Biochemist: The target is a Bro-N domain-containing protein from Gimesia: MIRQQPGDLLEIEHDGNYFYIVVLTRITMFGGNIVFAWHNDGQRRDLESLQTDRTGFNACTDLIEPKREGKVTRIHRFSDTSDFWLTKYAKGANVFRKGEKARLWFLYEITDLTKEIGRYEKLPDEYRSAMDKMTSSFGIIASKIMARYTPDQNERL

The starting minibinder is: SELLRIIAELFEEYPDKKGYIAKQFRRFARFYLKEAKKKDSKKDKEEVLEQFFNDFLEWAVEEVEN

In silico complex, binder last:
């Protein structure tokens, strides 16, 4: 079983599809890692194509299930991950029900998810691309990867 | 108290996910307890509890109700 570290490029198999992420942090307070995830259609990719491609998004994901199933492979380790941080900010949403728009948005620096730096009924346009703060299971991340998700497409906005 | 009410509602609505919900609640609680211990004032500790509430609710809406 892999213990992921910052800099690791991981290939993850999920439901017969292949996905690629770079681990950017140690495990956060929500039990996942901040990552960069490449957009992908589920096909396998070689390292060269990944090294020249920066199309994707930042997210928080846990890797519990893929690791338990033996579906995580480290294929590289970057010594410098600065290119994989697409935003300086993270956002949290006050929502009560599935499908509802957020009633309130909380803003954080991406480096400190415990320190609120702003609070808005409508998130300012300059922060719409802030990373979604909350950790998702990898199945949700895989769906977002295939959908070419970016954080400004968050349906709660 | 409001967190306990939300958890009770989640347990009633999603009885097959009780273990999953409880595991994640314990993870958040353990973390926020540690964060609250770092704070000196009652007001600052209350802000940590507010953050706990908001974060757990966001998680539940996205992961349990999905």
């Amino acid at each position: 079983m892999i213990r992921q570290q910052p800099g690791d490029l991981l290939e993850i198999e999920h439901d017969g599809n292949y996905f690629y992420i770079v681990v950017l942090t140690r495990i956060t307070m929500f039990g996942g890692n901040i990552v960069f995830a490449w957009h992908n259609d589920g096909q396998r990719r070689d390292l060269e194509s990944l090294q020249t491609d920066r199309t994707g998004f930042n997210a928080c994901t846990d890797l519990i299930e893929p690791k338990r199933e033996g579906k995580v492979t480290r294929i590289h380790r970057f010594s410098d991950t600065s290119d994989f941080w697409l935003t300086k900010y993270a956002k949290g949403a006050n929502v009560f029900r599935k499908g509802e728009k957020a009633r309130l948005w909380f803003l954080y620096e991406i480096t400190d998810l415990t320190k609120e730096i702003g609070r808005y009924e409508k998130l300012p346009d300059e922060y719409r691309s802030a990373m979604d703060k909350m950790t998702s299971s990898f199945g949700i991340i895989a769906s977002k990867i295939m959908a070419r998700y970016t954080p400004d497409q968050n349906e709660r906005l | 108290s409001e967190l306990l009410r939300i958890i009770a509602e989640l347990f009633e609505e999603y009885p097959d996910k009780k273990g999953y919900i409880a595991k994640q609640f314990r993870r958040f609680a353990r973390f926020y307890l540690k964060e609250a211990k770092k704070k000196d004032s009652k007001k600052d500790k209350e802000e940590v509890l507010e953050q706990f509430f908001n974060d757990f609710l966001e998680w539940a809406v996205e992961e349990v109700e999905n």

All structures and binding changes here are computed predictions, unconfirmed by measurement.

Which way does binding move with the binder edits R27K/E58D/E63D?

Structural biologist: Downward, by prediction. Originally, binder R27 rests on target G31, while E58 and E63 hydrogen-bond to target A93 and S137. Shorter acids might not reach, but the variant cannot be placed reliably.

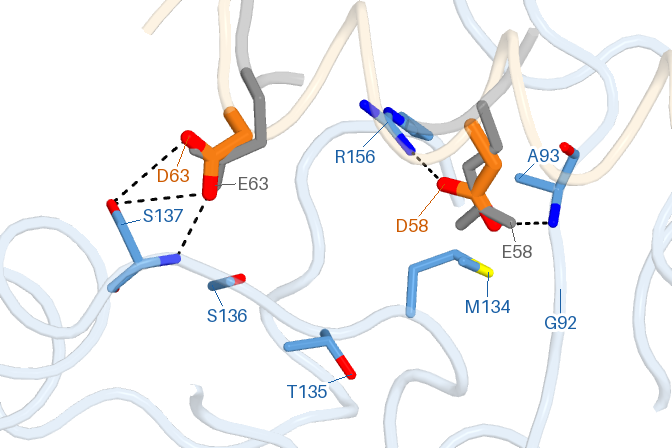
E58D/E63D near target A93, M134 and S137, with old side chains gray, new ones orange and target residues blue. Here and below, any dashes link polar atoms that lie close in one sampled model; some don't hold up in repeat predictions, and the text doesn't count them.

Biochemist: Does Q51F/D55L/L57I bind less well than the starting design?

Structural biologist: Yes, predicted binding is far weaker. The edits remove the groups that bond to target L113 and K133 and reshape a contact with target V95 and F96. Without a dependable model, the cause is unclear.

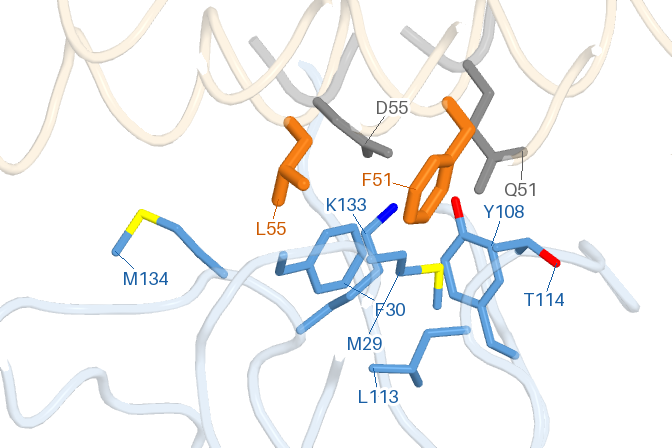
Q51F/D55L near target F30, L113 and K133.

Biochemist: How does N54I alter recognition of the target?

Structural biologist: Predicted recognition improves greatly, making this the current lead. In binder helix 3, isoleucine trades a hydrogen bond to target N94 for packing against it, while still touching target F106. That patch apparently prefers a hydrophobic partner.

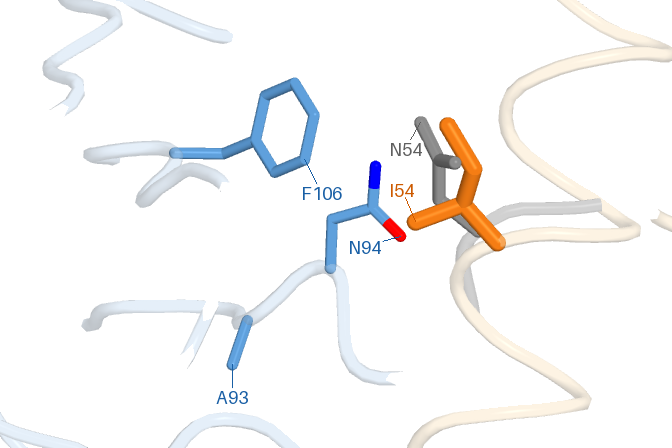
N54I beside target N94 and F106.

Biochemist: Which way does E62D shift binding?

Structural biologist: Neither way, in the prediction, so it is not kept. Binder E62 contacts target S136, I140 and K144; aspartate instead forms a salt bridge with target R156, seemingly an even trade.

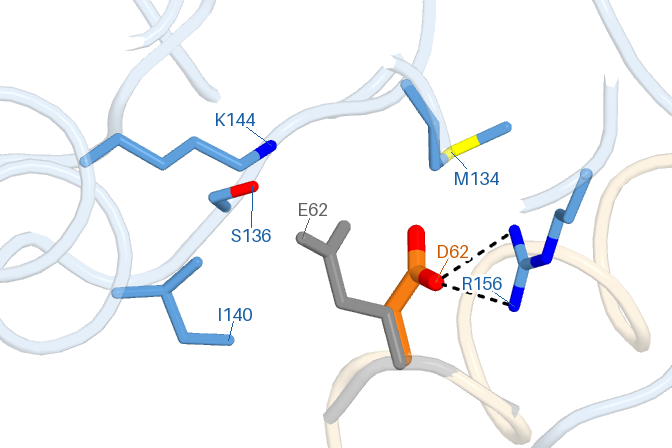
E62D among target S136, I140, K144 and R156.

Biochemist: Does Q24I/N66V bind less well than the current lead?

Structural biologist: Yes, as modelled. The binder's terminal residue swaps a hydrogen bond to target K98 for packing on target I140, perhaps a poor exchange. Binder position 24 only grazes the target either way.

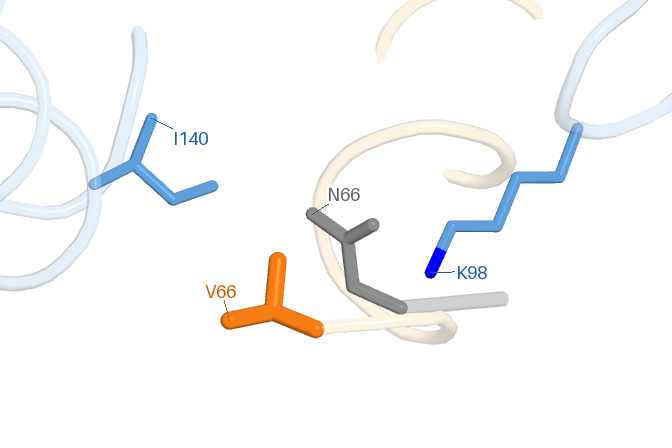
N66V with target K98 and I140.

Biochemist: What does E58M/E65A do to recognition?

Structural biologist: It worsens sharply in the prediction. Binder E58 bonds to the target's A93 backbone and R156, and binder E65 to the K98 backbone. Neither new side chain can do that, though no trustworthy structure emerges.

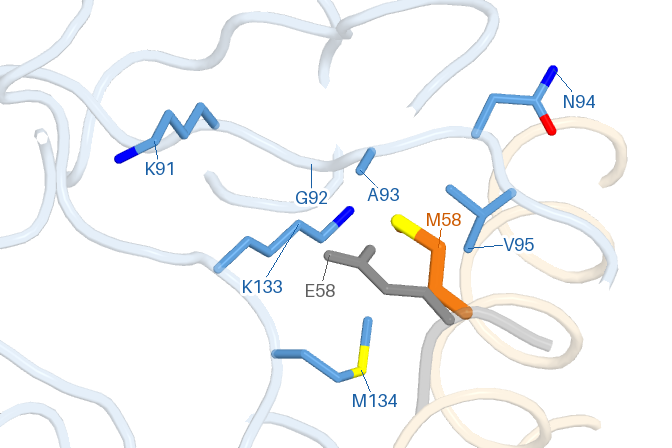
E58M near target G92, A93 and M134.

Biochemist: Where does binding go with L4A/F28M/E65Q?

Structural biologist: Predicted binding stays level, so the current lead stands. Binder position 4 makes no lasting target contact, M28 loses target M134, and Q65 adds a hydrogen bond to the target's F96 backbone. Gains and losses may cancel.

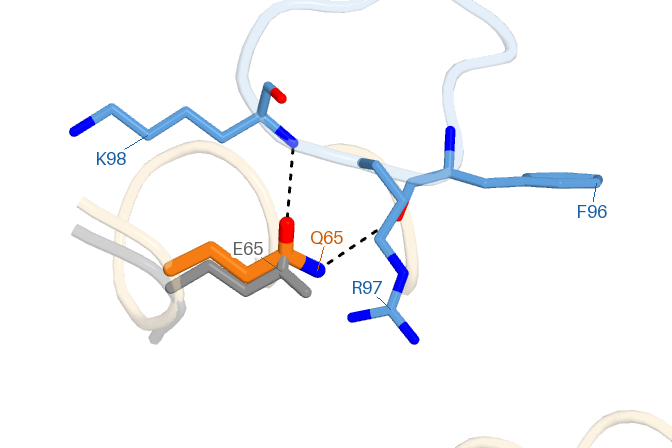
E65Q beside target F96, R97 and K98.

Biochemist: Does F28M alone bind less well?

Structural biologist: No, about as well, by prediction, and it is set aside. In binder helix 2, phenylalanine touches target F30 and M134; methionine keeps only F30, which apparently suffices.

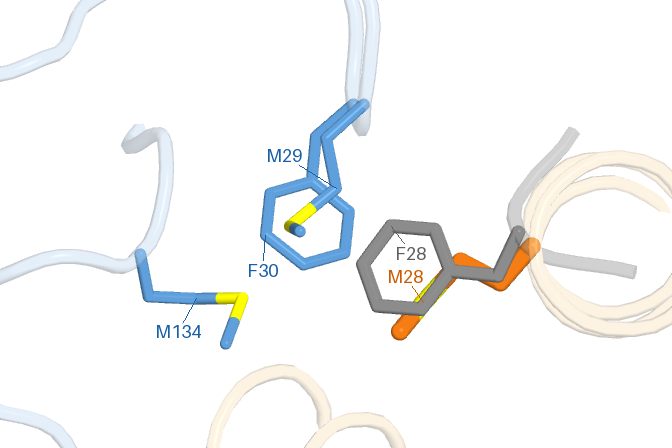
F28M near target M29, F30 and M134.

Biochemist: How does E63T/E65H affect recognition?

Structural biologist: Predicted recognition is much worse. Binder H65 still touches target K98, but T63 loses the glutamate's hydrogen bonds to target S137. That loss is a plausible cause, although this step doesn't isolate it.

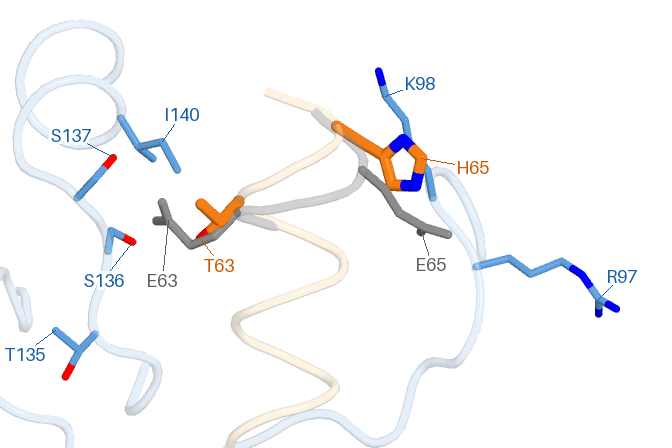
E63T/E65H near target K98, S136 and S137.

Biochemist: Which direction for E9D/E58L/E63H?

Structural biologist: Steeply downward for computed binding. These binder glutamates engage target R97, A93 and S137, respectively. Disturbing all three polar anchors may be too much, but the new arrangement is uncertain.

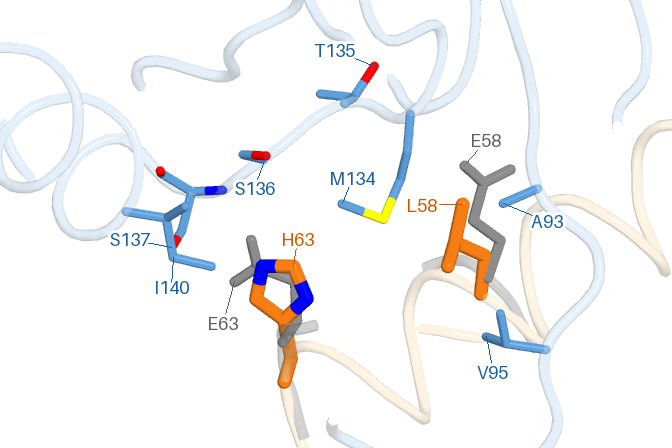
E58L/E63H near target A93, M134 and S137.

Biochemist: Is E35H/I54R/L57M weaker than the current lead?

Structural biologist: Yes, it is predicted to be far weaker. Binder positions 35 and 57 keep their partners. Binder R54 pairs with target E116 but loses packing on N94 and approaches the target's positive R119, so repulsion and poorer packing may contribute.

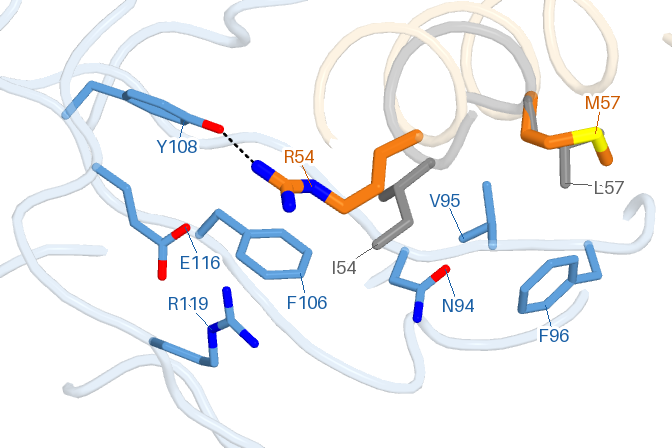
I54R/L57M among target N94, F96, E116 and R119.

Biochemist: How does Q51K change recognition?

Structural biologist: Modelled recognition is essentially unchanged, so Q51 stays. That binder glutamine only brushes the target. Lysine bonds to target Y108 and E116, but nearby target R119 may offset the gain.

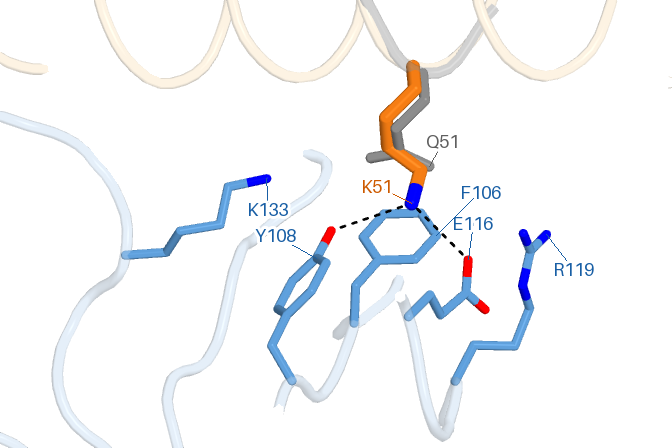
Q51K near target Y108, E116 and R119.

Biochemist: Which way does E9K/R27K/E63D take binding?

Structural biologist: Downward, the prediction says. Binder K9 loses the salt bridge to target R97, and K27 loosens against target G31. Binder D63 still bonds to target S137, so the lost charge pair seems a likelier cause.

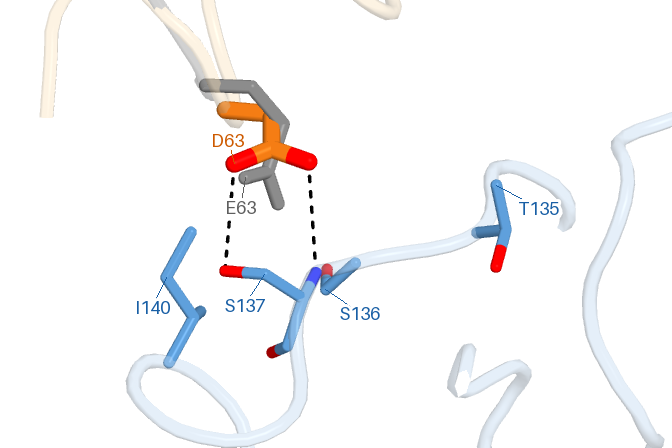
E63D beside target S136, S137 and I140.

Biochemist: Does I6E/F28M/I54A bind less well?

Structural biologist: Yes, as computed. Binder E6 gains a salt bridge to target R97, and M28 again loses target M134. Binder A54 keeps target F106 but no longer reaches N94, suggesting alanine is too small.

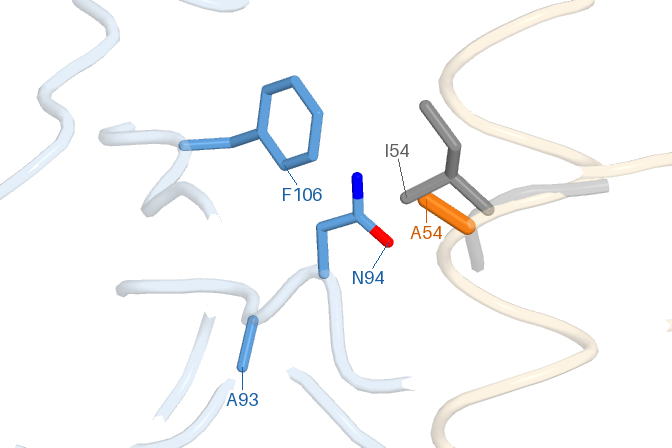
I54A beside target N94 and F106.

Biochemist: What happens to recognition with E58M/E62Q?

Structural biologist: It is predicted to deteriorate badly. The edits remove the charges paired with target R156 and K144, along with the side-chain hydrogen bond to target A93. How this variant would sit is unresolved.

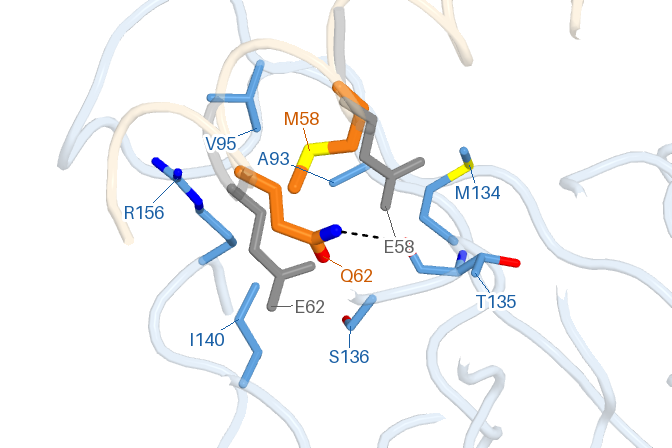
E58M/E62Q near target A93, I140 and R156.

Biochemist: And the direction for F28M/E65Q?

Structural biologist: Upward: predicted binding improves, and both edits join N54I in the current lead. Binder M28 keeps target F30. In the binder's tail, E65 held only target K98; Q65 bonds to the target's F96 and K98 backbones and lies against R97. Since F28M alone is neutral, glutamine probably supplies the gain, at least alongside M28. The earlier step that includes L4A suggests that edit cancels the benefit.

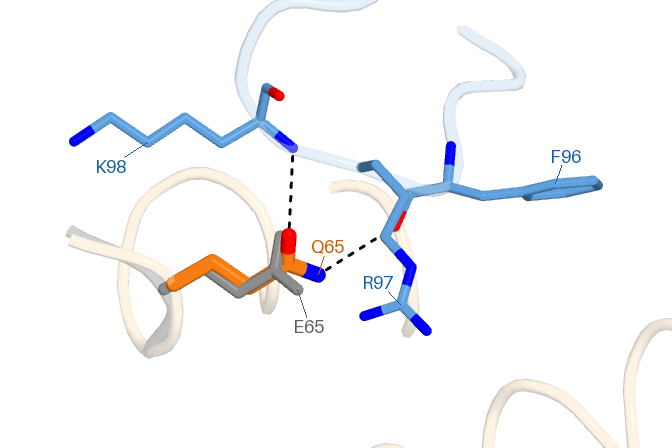
E65Q with target F96, R97 and K98.

Biochemist: Does E9K/Q51K/E62D bind less well than this lead?

Structural biologist: Yes, by prediction. Binder K51 and D62 pair with target E116 and R156, as in their neutral single steps. Suspicion falls on binder K9, which replaces a salt bridge to target R97 with a like charge.

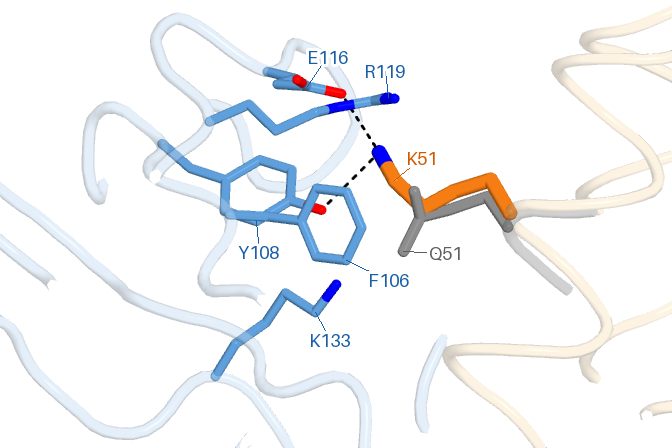
Q51K among target F106, Y108, E116 and R119.

Biochemist: How does A22T alter recognition?

Structural biologist: Predicted recognition worsens. Neither residue at this position in binder helix 2 touches the target consistently. Binder L3 and I6 lose contact with target F96, but the contacts don't explain why.

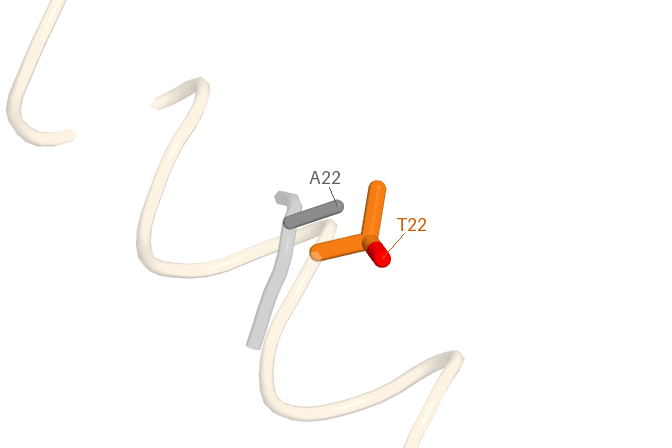
A22T, with no target residue close enough to draw.

Biochemist: Which way does binding move with L3N/I6E/E62D?

Structural biologist: Upward, as modelled, and all three edits are kept. In binder helix 1, N3 trades packing on target F96 for a hydrogen bond to target N94, while E6 retains F96 and pairs with target R97. Binder D62 switches to target R156, and binder E2 gains target R103. E62D is neutral alone on an earlier lead, hinting that helix 1 matters, but the edits aren't separated here.

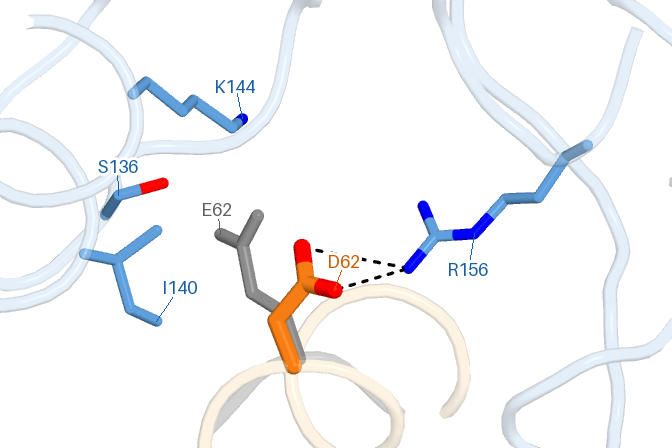
E62D near target S136, K144 and R156.

Biochemist: Which design is best overall?

Structural biologist: The one carrying L3N/I6E/F28M/N54I/E62D/E65Q, predicted to bind far better than the start: SENLREIAELFEEYPDKKGYIAKQFRRMARFYLKEAKKKDSKKDKEEVLEQFFIDFLEWAVDEVQN

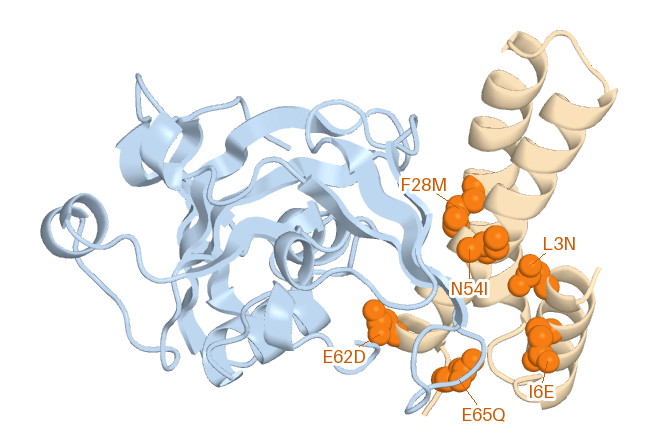
The final complex, with the target pale blue, the binder pale orange and side chains that differ from the start as orange spheres.

Biochemist: What does this target want from a binder?

Structural biologist: The predictions favor an interface carried by binder helix 3. The clearest preference is hydrophobic isoleucine at 54, against target N94 and F106; designs with asparagine, alanine or arginine there fare worse. They also favor glutamates at binder 58 and 63, bonded to target A93 and S137, though that evidence comes from combined edits.

Around that core, they favor binder Q65 along the target's F96 to K98 loop, together with M28 on target F30. In helix 1, the best design offers polar N3 to target N94, and acids at 2, 6, 9 and 13 to target R103 and R97. Either acid appears acceptable at binder 62. The predictions argue against a positive charge at binder 9, threonine at 22 and replacing E58, since every variant lacking that glutamate loses its well-defined fit.